Fitting a helical minibinder to MraZ

This site on the transcriptional regulator MraZ from Mycoplasmatota posed a mixed chemical problem. Aromatic and aliphatic side chains lay between helices and strands, with acidic and basic groups close around them, so a binder had to cover a greasy surface without stranding the neighboring charges away from water.

The target sequence was: MFLGTYELSLDPKNRITLPSRLRSKISASVILSKGFEGCLELRVPEEFDQYAKSLTTLSNTRKDARLIVRQIFANSIDIDIDSANRILIPANLLKEANLKKEVIMIGVANKLEIWDKASYEKYKAGSDDEFESVAERLQTDHE

The starting minibinder, 71 residues long, was: MSEIEILYDEIRAKLRELEASAASYAELAKTPDGPDAAELFEGQQRFRLRVWRVVGEQRDEERARRRAAAQ

Predicted starting complex, target first:
């Protein structure tokens, strides 16, 4: 179970140091994947196996799901955690998530999300505005 | 054939591409920036093998279901 929000930095060699609280829950490596909302996702290998099985089941029962599953598998990689608790982010995934120097890492139960800080703040602000707008419409429709 | 057979074959083809590139990455590993590139190449190989195994198990289960349904 991963929890919390952590502000981190990419170093000059495109590595992120895992917070010790999160690192202690991980063995030797993680699977780094493309997320759906412009973030990256990290899973321990066992959690990725379960995720992969669910994606494969969906792909086998729905032809349109195969393209999404192929994109996830094409952009995923097994990354070792080094002796300084760092992971190297491949250049293609830096581009996919538009990662700059400042990074936000979020524990989301069975996975970690990695966001560019500016992108996350924009995403969060848009979600807050949408929530307020929906709440106002529900009030008006009741009248 | 089924969508899982297509997916399995695509993953296998990608593993073969990576294997064919191994000599090039071994030469790259000898340059100043090479150790990171070699680490990433090895991670791609480990991931592709992992997901090929997972999808292969699902393909085998699907083939077994089809054989049972045909009897």
């Amino acid at each position: 179970m991963f929890l919390g929000t952590y502000e981190l930095s990419l170093d000059p060699k495109n590595r992120i140091t895992l917070p010790s609280r999160l690192r202690s829950k991980i063995s030797a490596s993680v699977i780094l994947s493309k997320g759906f909302e412009g973030c990256l996702e990290l899973r321990v290998p066992e959690e990725f196996d379960q995720y992969a099985k669910s994606l494969t089941t969906l792909s086998n029962t729905r032809k349109d799901a195969r393209l999404i599953v192929r994109q996830i598998f094409a952009n995923s990689i097994d990354i070792d955690i080094d002796s300084a608790n760092r992971i190297l982010i491949p250049a293609n995934l830096l581009k996919e998530a538009n990662l700059k120097k400042e990074v936000i890492m979020i524990g989301v139960a069975n996975k970690l999300e990695i966001w560019d800080k500016a992108s996350y703040e924009k995403y969060k602000a848009g979600s807050d505005d949408e929530f307020e707008s929906v709440a106002e419409r529900l009030q008006t429709d009741h009248e | 054939m089924s969508e899982i057979e297509i997916l399995y074959d695509e993953i296998r083809a990608k593993l073969r591409e990576l294997e064919a590139s191994a000599a090039s990455y071994a030469e790259l590993a000898k340059t100043p920036d090479g150790p990171d590139a070699a680490e990433l190449f090895e991670g791609q190989q480990r991931f592709r093998l992992r997901v090929w195994r997972v999808v292969g198990e699902q393909r085998d289960e699907e083939r077994a279901r089809r054989r049972a349904a045909a009897q």

All structures and effects here were predicted by a model, and none was tested experimentally. Each variant was made from the best design so far, which I call the parent.

The first variant combined Glu3 to Asp in the binder's first helix with Val54 to Arg in its second. Glu3 had touched target Lys63 and formed a salt bridge with Arg66, while Val54 had rested against target Asp49, Ala52 and Lys53. The way I read the prediction, the pair was a large loss for binding. The variant could not be placed reliably on the target. A shorter acid may have reached poorly, or arginine may have crowded Lys53, but the effects could not be separated.

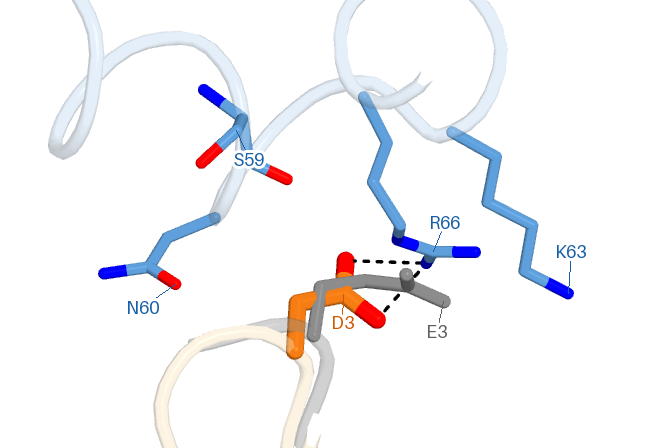
Binder Glu3 to Asp near target Ser59, Asn60, Lys63 and Arg66, with the old side chain gray, the new one orange and target residues blue. In every panel, a dashed line is a polar contact in that particular model; the description keeps to bonds found in a majority of the models.

Arg50 to Ile changed a second-helix residue that lay against target Pro45 and paired with Asp49. The model suggested that this left affinity far lower than before. No dependable pose emerged, and I suspect that isoleucine left the target's carboxylate without a partner.

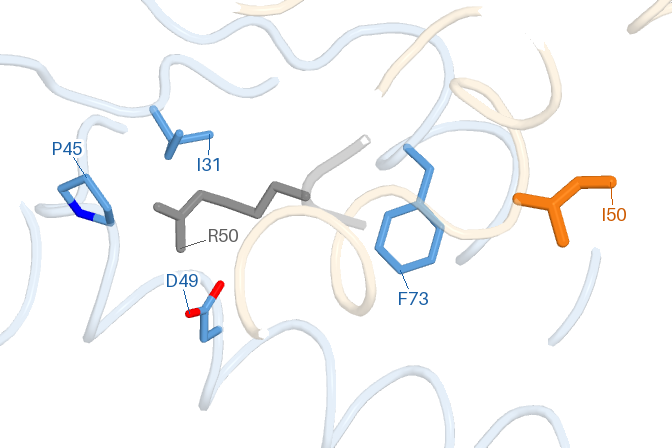
Binder Arg50 to Ile, overlaid on the parent's pose, with target Ile31, Pro45, Asp49 and Phe73.

Val55 to Ala shortened a second-helix side chain that only grazed target Thr56 and Phe73. This went down as a predicted regression from the parent. Alanine made no lasting contact, and binder Leu7 shifted from Phe73 to Thr56, so the valine may have supported the packing around it.

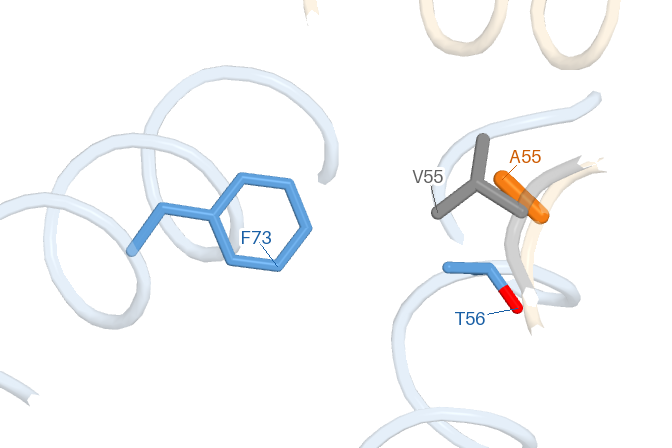
Binder Val55 to Ala beside target Thr56 and Phe73.

Leu7 to Glu put an acid where the binder's first helix met target Phe73. One would expect this variant to bind much more weakly than the parent. Glu7 lay against target Arg66 instead, binder Glu3 and Glu10 lost their respective salt bridges to Arg66 and Arg70, and binder Ile4 left Thr56. A charge probably could not settle on the aromatic surface, which disturbed contacts along the helix.

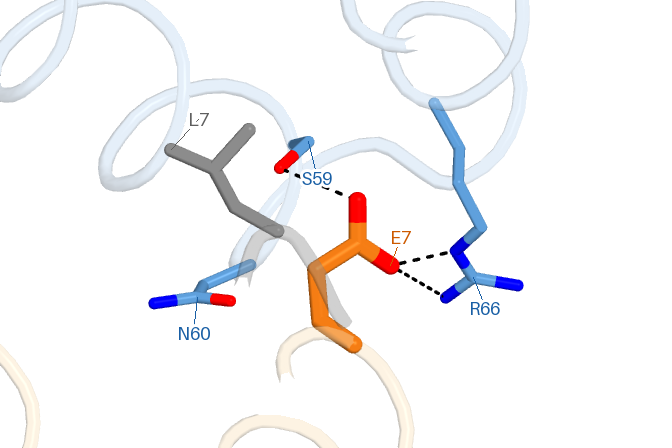
Binder Leu7 to Glu, with the parent overlaid on the new pose, near target Ser59, Asn60 and Arg66.

Phe47 to Leu altered the middle of the second helix, where the ring nestled among target Ile31, Phe48, Phe73, Ser76 and Ile77. Predicted binding stayed about level, and the parent was kept. Leucine reached all of these except Phe73, while binder Val51 picked up target Phe48 and binder Val55 picked up Thr56, perhaps in compensation.

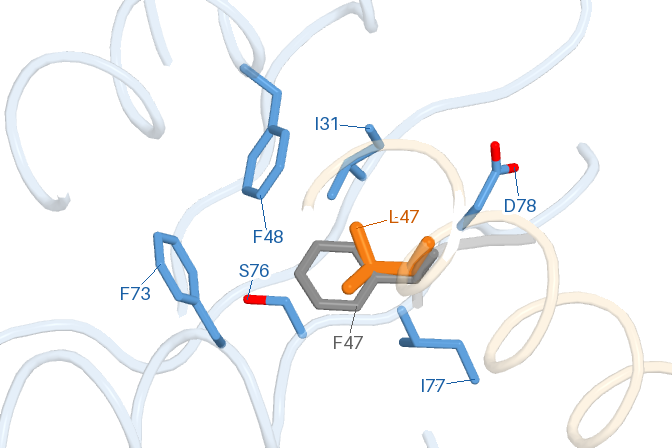
Binder Phe47 to Leu among target Ile31, Phe48, Phe73, Ser76, Ile77 and Asp78.

Gly43 to Val added a side chain where the second helix made a backbone-to-backbone hydrogen bond with Asp78 on a target strand. According to the prediction, this made the binder far worse at holding the target. There was no trustworthy pose to inspect, but so close an approach likely left no room for a branched side chain.

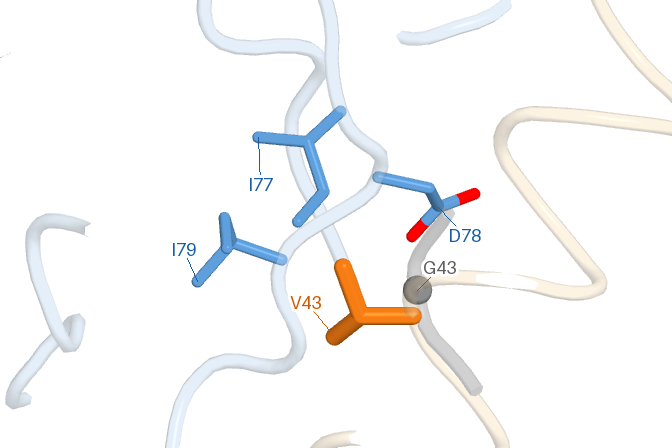
Binder Gly43 to Val, overlaid on the parent's pose, with target Ile77, Asp78 and Ile79.

Arg50 to Pro returned to the binder's contact with target Pro45 and Asp49. As I saw it, this was a heavy loss for modelled binding. The complex had no well-defined arrangement. Proline removed the charge and, lacking a backbone amide hydrogen, probably distorted the helix too.

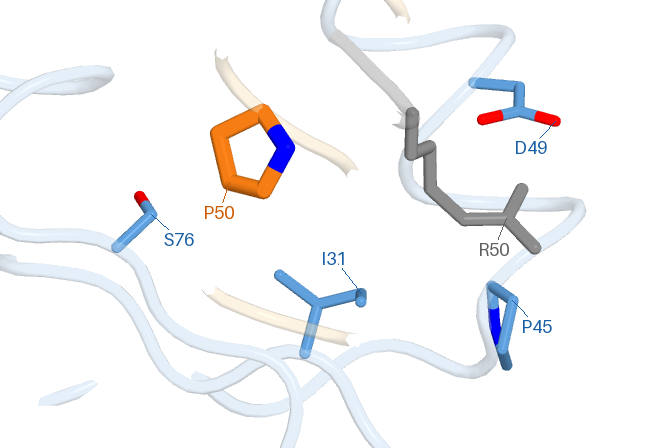
Binder Arg50 to Pro, overlaid on the parent's pose, with target Ile31, Pro45, Asp49 and Ser76.

Asp36 to Asn neutralized a residue at the start of the second helix that paired with target Arg15 and touched Leu88. The model suggested that affinity remained about where it was, so the parent stayed. Asparagine still touched Leu88 and hydrogen-bonded to Arg15, while binder Glu39 took over the salt bridge, which may have covered for the missing charge.

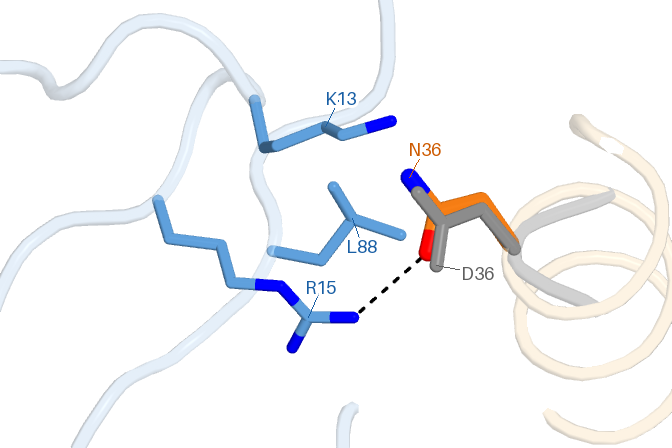
Binder Asp36 to Asn near target Lys13, Arg15 and Leu88.

Arg46 to Leu replaced a second-helix residue that lay along target Asp78, hydrogen-bonded to its backbone and formed salt bridges with both Asp78 and Asp80. The computed result was a steep regression from the parent. No reliable pose was found, presumably because leucine could supply none of those polar interactions to the acidic strand.

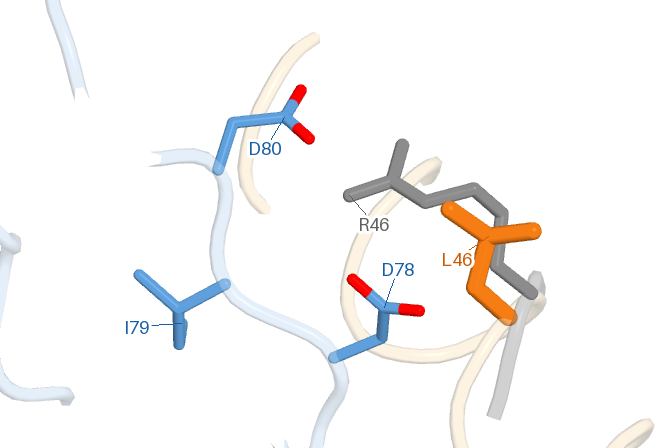
Binder Arg46 to Leu, overlaid on the parent's pose, with target Asp78, Ile79 and Asp80.

Ala37 to Glu changed a position early in the second helix that had no persistent target contact. One would expect this variant to bind more tightly, and it became the parent. Glu37 made no steady contact either. Elsewhere, binder Val55 met target Thr56 and binder Gln58 hydrogen-bonded to Thr57, although binder Glu39 approached the like-charged Asp80 and binder Arg48 lost its bond to the Phe73 backbone. These shifts did not clearly explain the gain. An acid near a helix's amino end can stabilize it, which is one possibility.

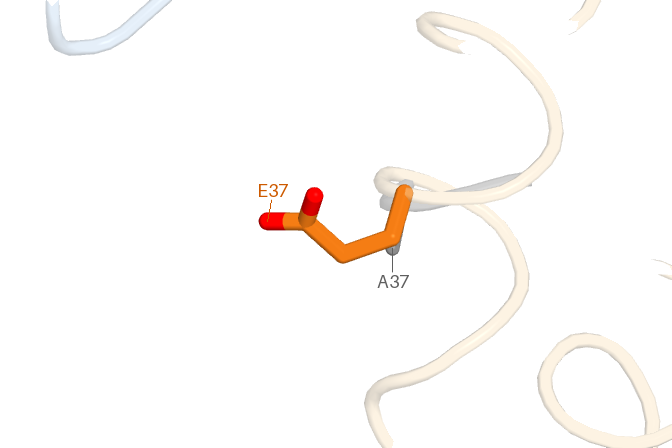
Binder Ala37 to Glu, with no target residue close enough to draw.

Arg50 to Tyr, made with Glu37 in place, offered an aromatic ring where arginine had met target Pro45 and Asp49. Predicted binding dropped sharply. Tyrosine touched target Phe48 and hydrogen-bonded to Asp49, but binder Ile4 lost Thr56 and Asn60, and binder Leu7 lost Phe73. Together with the isoleucine and proline results, this suggested a need for arginine's charge and reach that neutral hydrogen bonds could not meet.

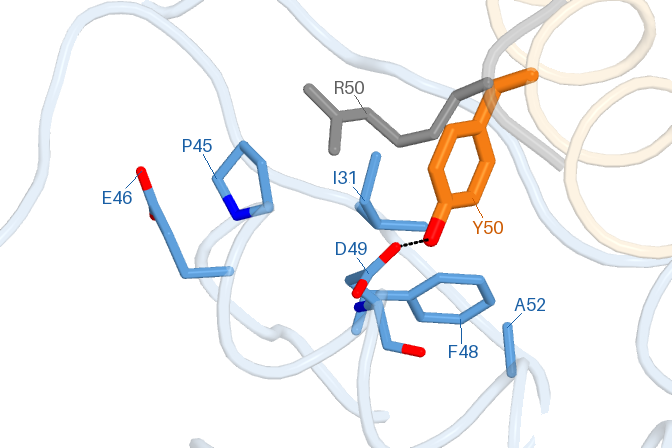
Binder Arg50 to Tyr with target Ile31, Pro45, Glu46, Phe48, Asp49 and Ala52.

Gln58 to Leu came farther along the second helix, where glutamine touched target Lys53 and Thr56 and hydrogen-bonded to Thr57 and the Lys53 backbone. According to the prediction, it made the binder better at holding the target, and it was carried forward. Leucine kept the packing on Lys53 and Thr56 without the hydrogen bonds, while binder Ile4 lost its contact with Thr56 and its bond to Asn60. The lysine's methylenes and the threonine's methyl may have suited a nonpolar partner, which costs less to strip of water.

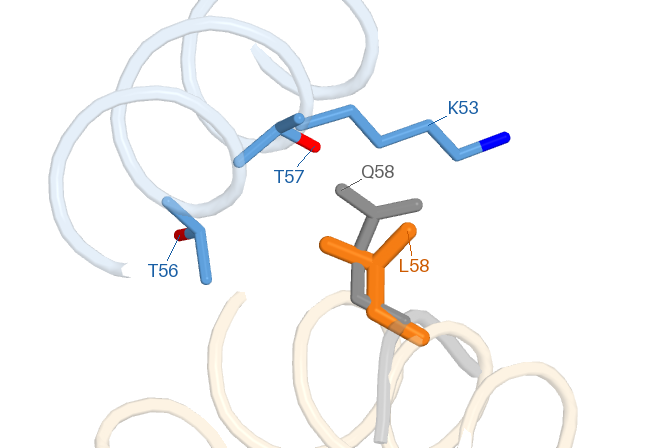
Binder Gln58 to Leu beside target Lys53, Thr56 and Thr57.

Phe47 to Leu was then made in the parent carrying Glu37 and Leu58, where the ring still touched target Ile31, Phe48, Phe73, Ser76 and Ile77. To my eye, the prediction showed a loss for binding. Leucine again gave up Phe73, and binder Ile4 regained its bond to Asn60. The extra valine contacts gained earlier were not gained here, which might explain why the same substitution fared differently in the two backgrounds.

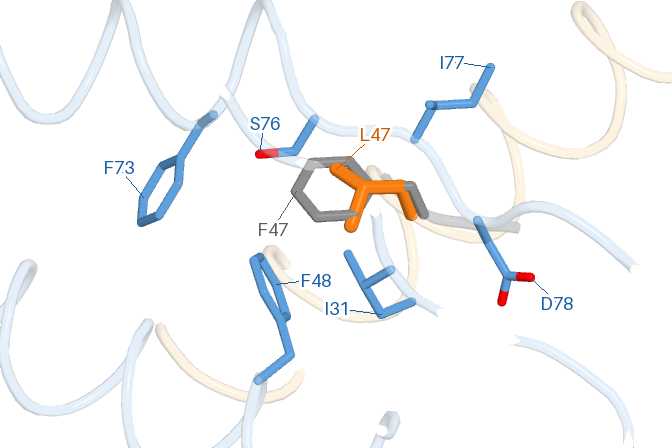
Binder Phe47 to Leu surrounded by target Ile31, Phe48, Phe73, Ser76, Ile77 and Asp78.

Asp36 to Ala and Leu40 to Phe came together early in the second helix. The aspartate had engaged target Arg15 and Leu88, and the leucine had sat among target Ile77, Leu88 and Pro90. The model suggested that the pair left affinity much lower. Ala36 had no stable contact, and Phe40 kept only Ile77 and Pro90, so neither covered Leu88. The lost polar partner for Arg15, an ill-fitting ring, or both could have been responsible.

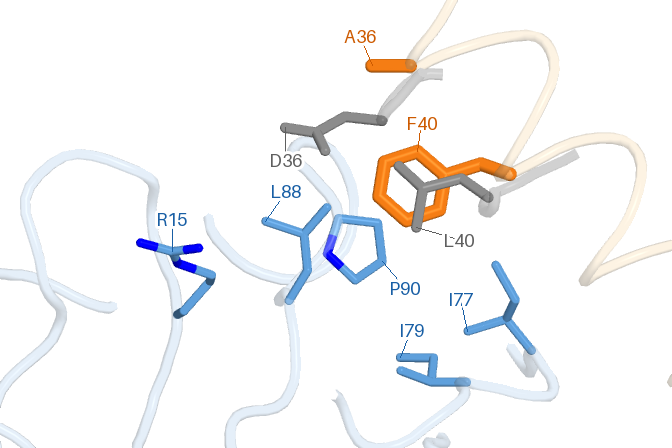
Binder Leu40 to Phe and Asp36 to Ala with target Arg15, Ile77, Ile79, Leu88 and Pro90.

Glu3 to Asp was next combined with Phe47 to Ile. In this parent Glu3 touched target Asn60 and paired with Arg66, while Phe47 occupied the patch around target Phe48 and Phe73. The prediction was a major regression, with no convincing pose. Beta-branched isoleucine may have fitted the patch badly, but Asp3 had also appeared in another much weaker variant, so neither could be blamed alone.

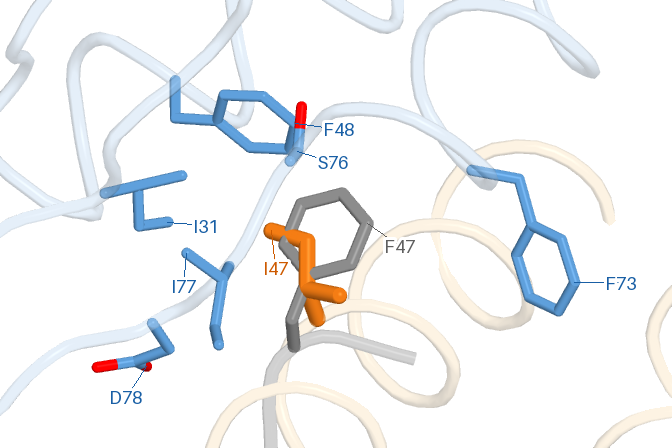
Binder Phe47 to Ile among target Ile31, Phe48, Phe73, Ser76, Ile77 and Asp78.

Arg48 to Trp and Trp52 to Glu changed neighboring turns of the second helix. The arginine had hydrogen-bonded to the backbone of target Ala74, and Trp52 had made no steady contact. One would expect this variant to bind more tightly than the parent, and both substitutions were kept. Trp48 lay on target Phe73, as did binder Val55, while Glu52 stayed off the target and binder Gln44 left Ile77. Fuller burial of Phe73 was a plausible reason, although Glu52 might have helped indirectly and neither substitution was tried alone.

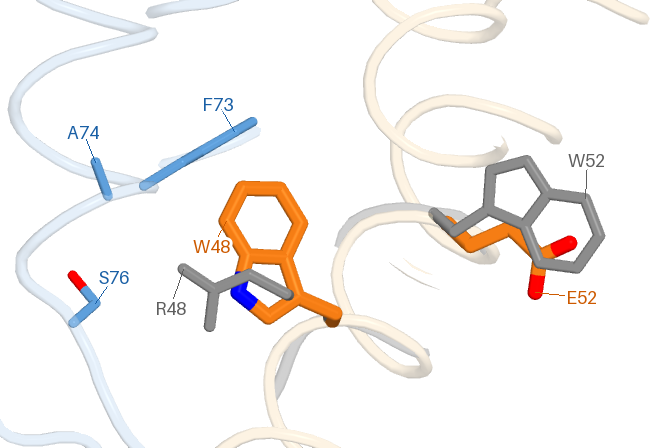
Binder Arg48 to Trp and Trp52 to Glu near target Phe73, Ala74 and Ser76.

Ile6 to Val and Glu39 to Gln altered one residue in each binder helix. Ile6 had only brushed target Arg70, and Glu39 had sat near the like charge of target Asp80. Computed binding held roughly level, leaving the parent in place. Val6 and Gln39 made only glancing contact with those same residues, and binder Ile11 lost Phe73. Any relief of repulsion was apparently small or offset.

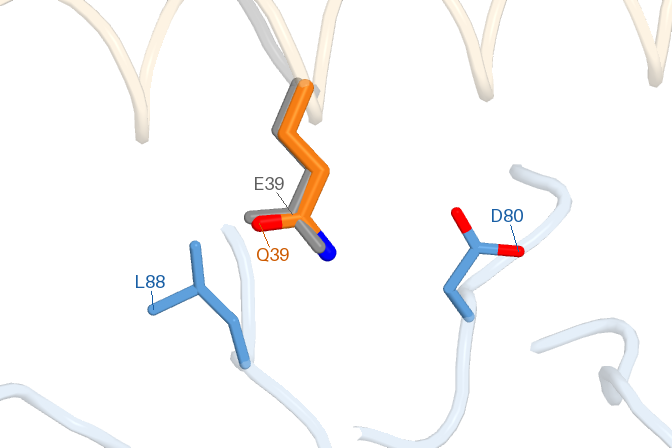
Binder Glu39 to Gln near target Asp80 and Leu88.

Val54 to Ala trimmed the binder side chain lying against target Asp49, Ala52 and Lys53. According to the prediction, the binder was about as good at holding the target as before, and the parent was retained. Alanine reached only Lys53, but binder Glu57 formed a salt bridge with that lysine and binder Arg50 bonded to the Pro45 backbone, possibly making up the difference.

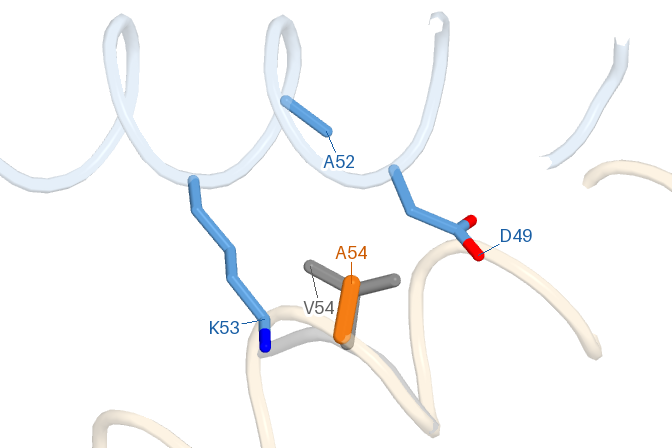
Binder Val54 to Ala beside target Asp49, Ala52 and Lys53.

Arg46 to Pro and Phe47 to Leu changed both the binder's partner for target Asp78 and Asp80 and the adjacent ring in the hydrophobic patch. I took the result as a large predicted loss for binding. Proline touched Asp78 without the hydrogen bond or salt bridges, leucine again missed Phe73, and the first helix's contacts rearranged. Given the single substitutions at these positions, I suspect that losing the arginine mattered more, perhaps along with helix strain, but this pair could not establish that.

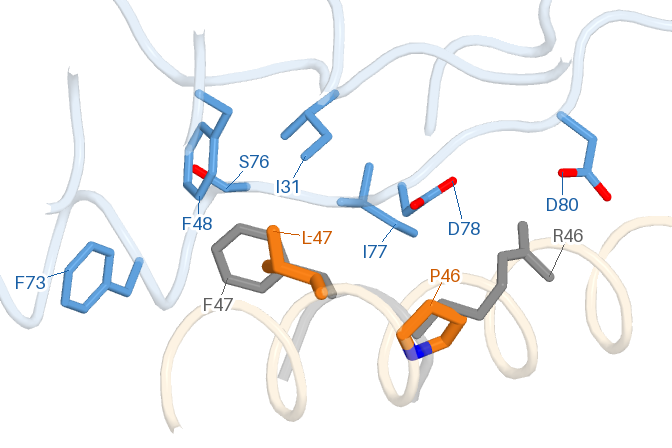
Binder Phe47 to Leu and Arg46 to Pro with target Ile31, Phe48, Phe73, Ser76, Ile77, Asp78 and Asp80.

The best design overall carried Ala37 to Glu, Arg48 to Trp, Trp52 to Glu and Gln58 to Leu. It was predicted to bind far better than the start, and its interface was modelled with confidence.

Its sequence was: MSEIEILYDEIRAKLRELEASAASYAELAKTPDGPDEAELFEGQQRFWLRVERVVGELRDEERARRRAAAQ

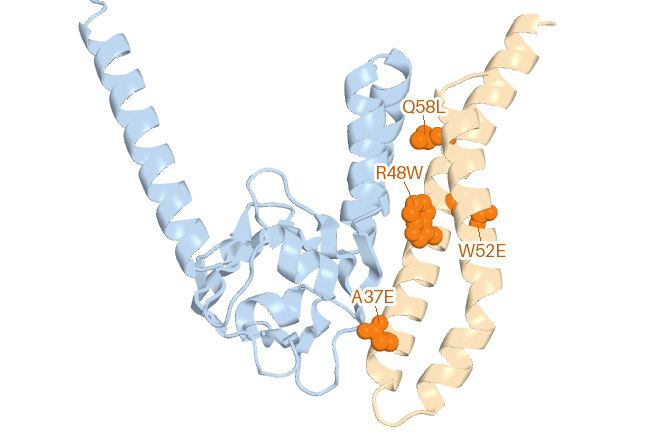
The whole final complex, with the target pale blue, the binder pale orange and side chains that differ from the start as orange spheres.

Overall, the predictions favored a nonpolar center flanked by matched charges. Binder Leu7, Ile11, Phe47, Trp48, Val51 and Val55 surrounded target Phe73, with phenylalanine the most dependable choice at 47. Leucine suited binder position 40, against target Ile77, Leu88 and Pro90, and position 58, against target Lys53 and Thr56. Binder Arg46 answered target Asp78 and Asp80, binder Arg50 answered Asp49, and binder Glu3 and Glu10 faced the basic patch of Arg66 and Arg70. Glycine at 43 appeared to let the helix approach the strand. Glu37 was favored without touching the target, and Trp48 was supported only in combination with Glu52.

The binder's edges were more forgiving, accepting Asn36, Ala54, and Val6 with Gln39. The predictions argued against replacing Arg46 or Arg50 with neutral residues, putting proline in the second helix, adding bulk at 43, placing an acid at 7, shrinking Val55, or combining Ala36 with Phe40.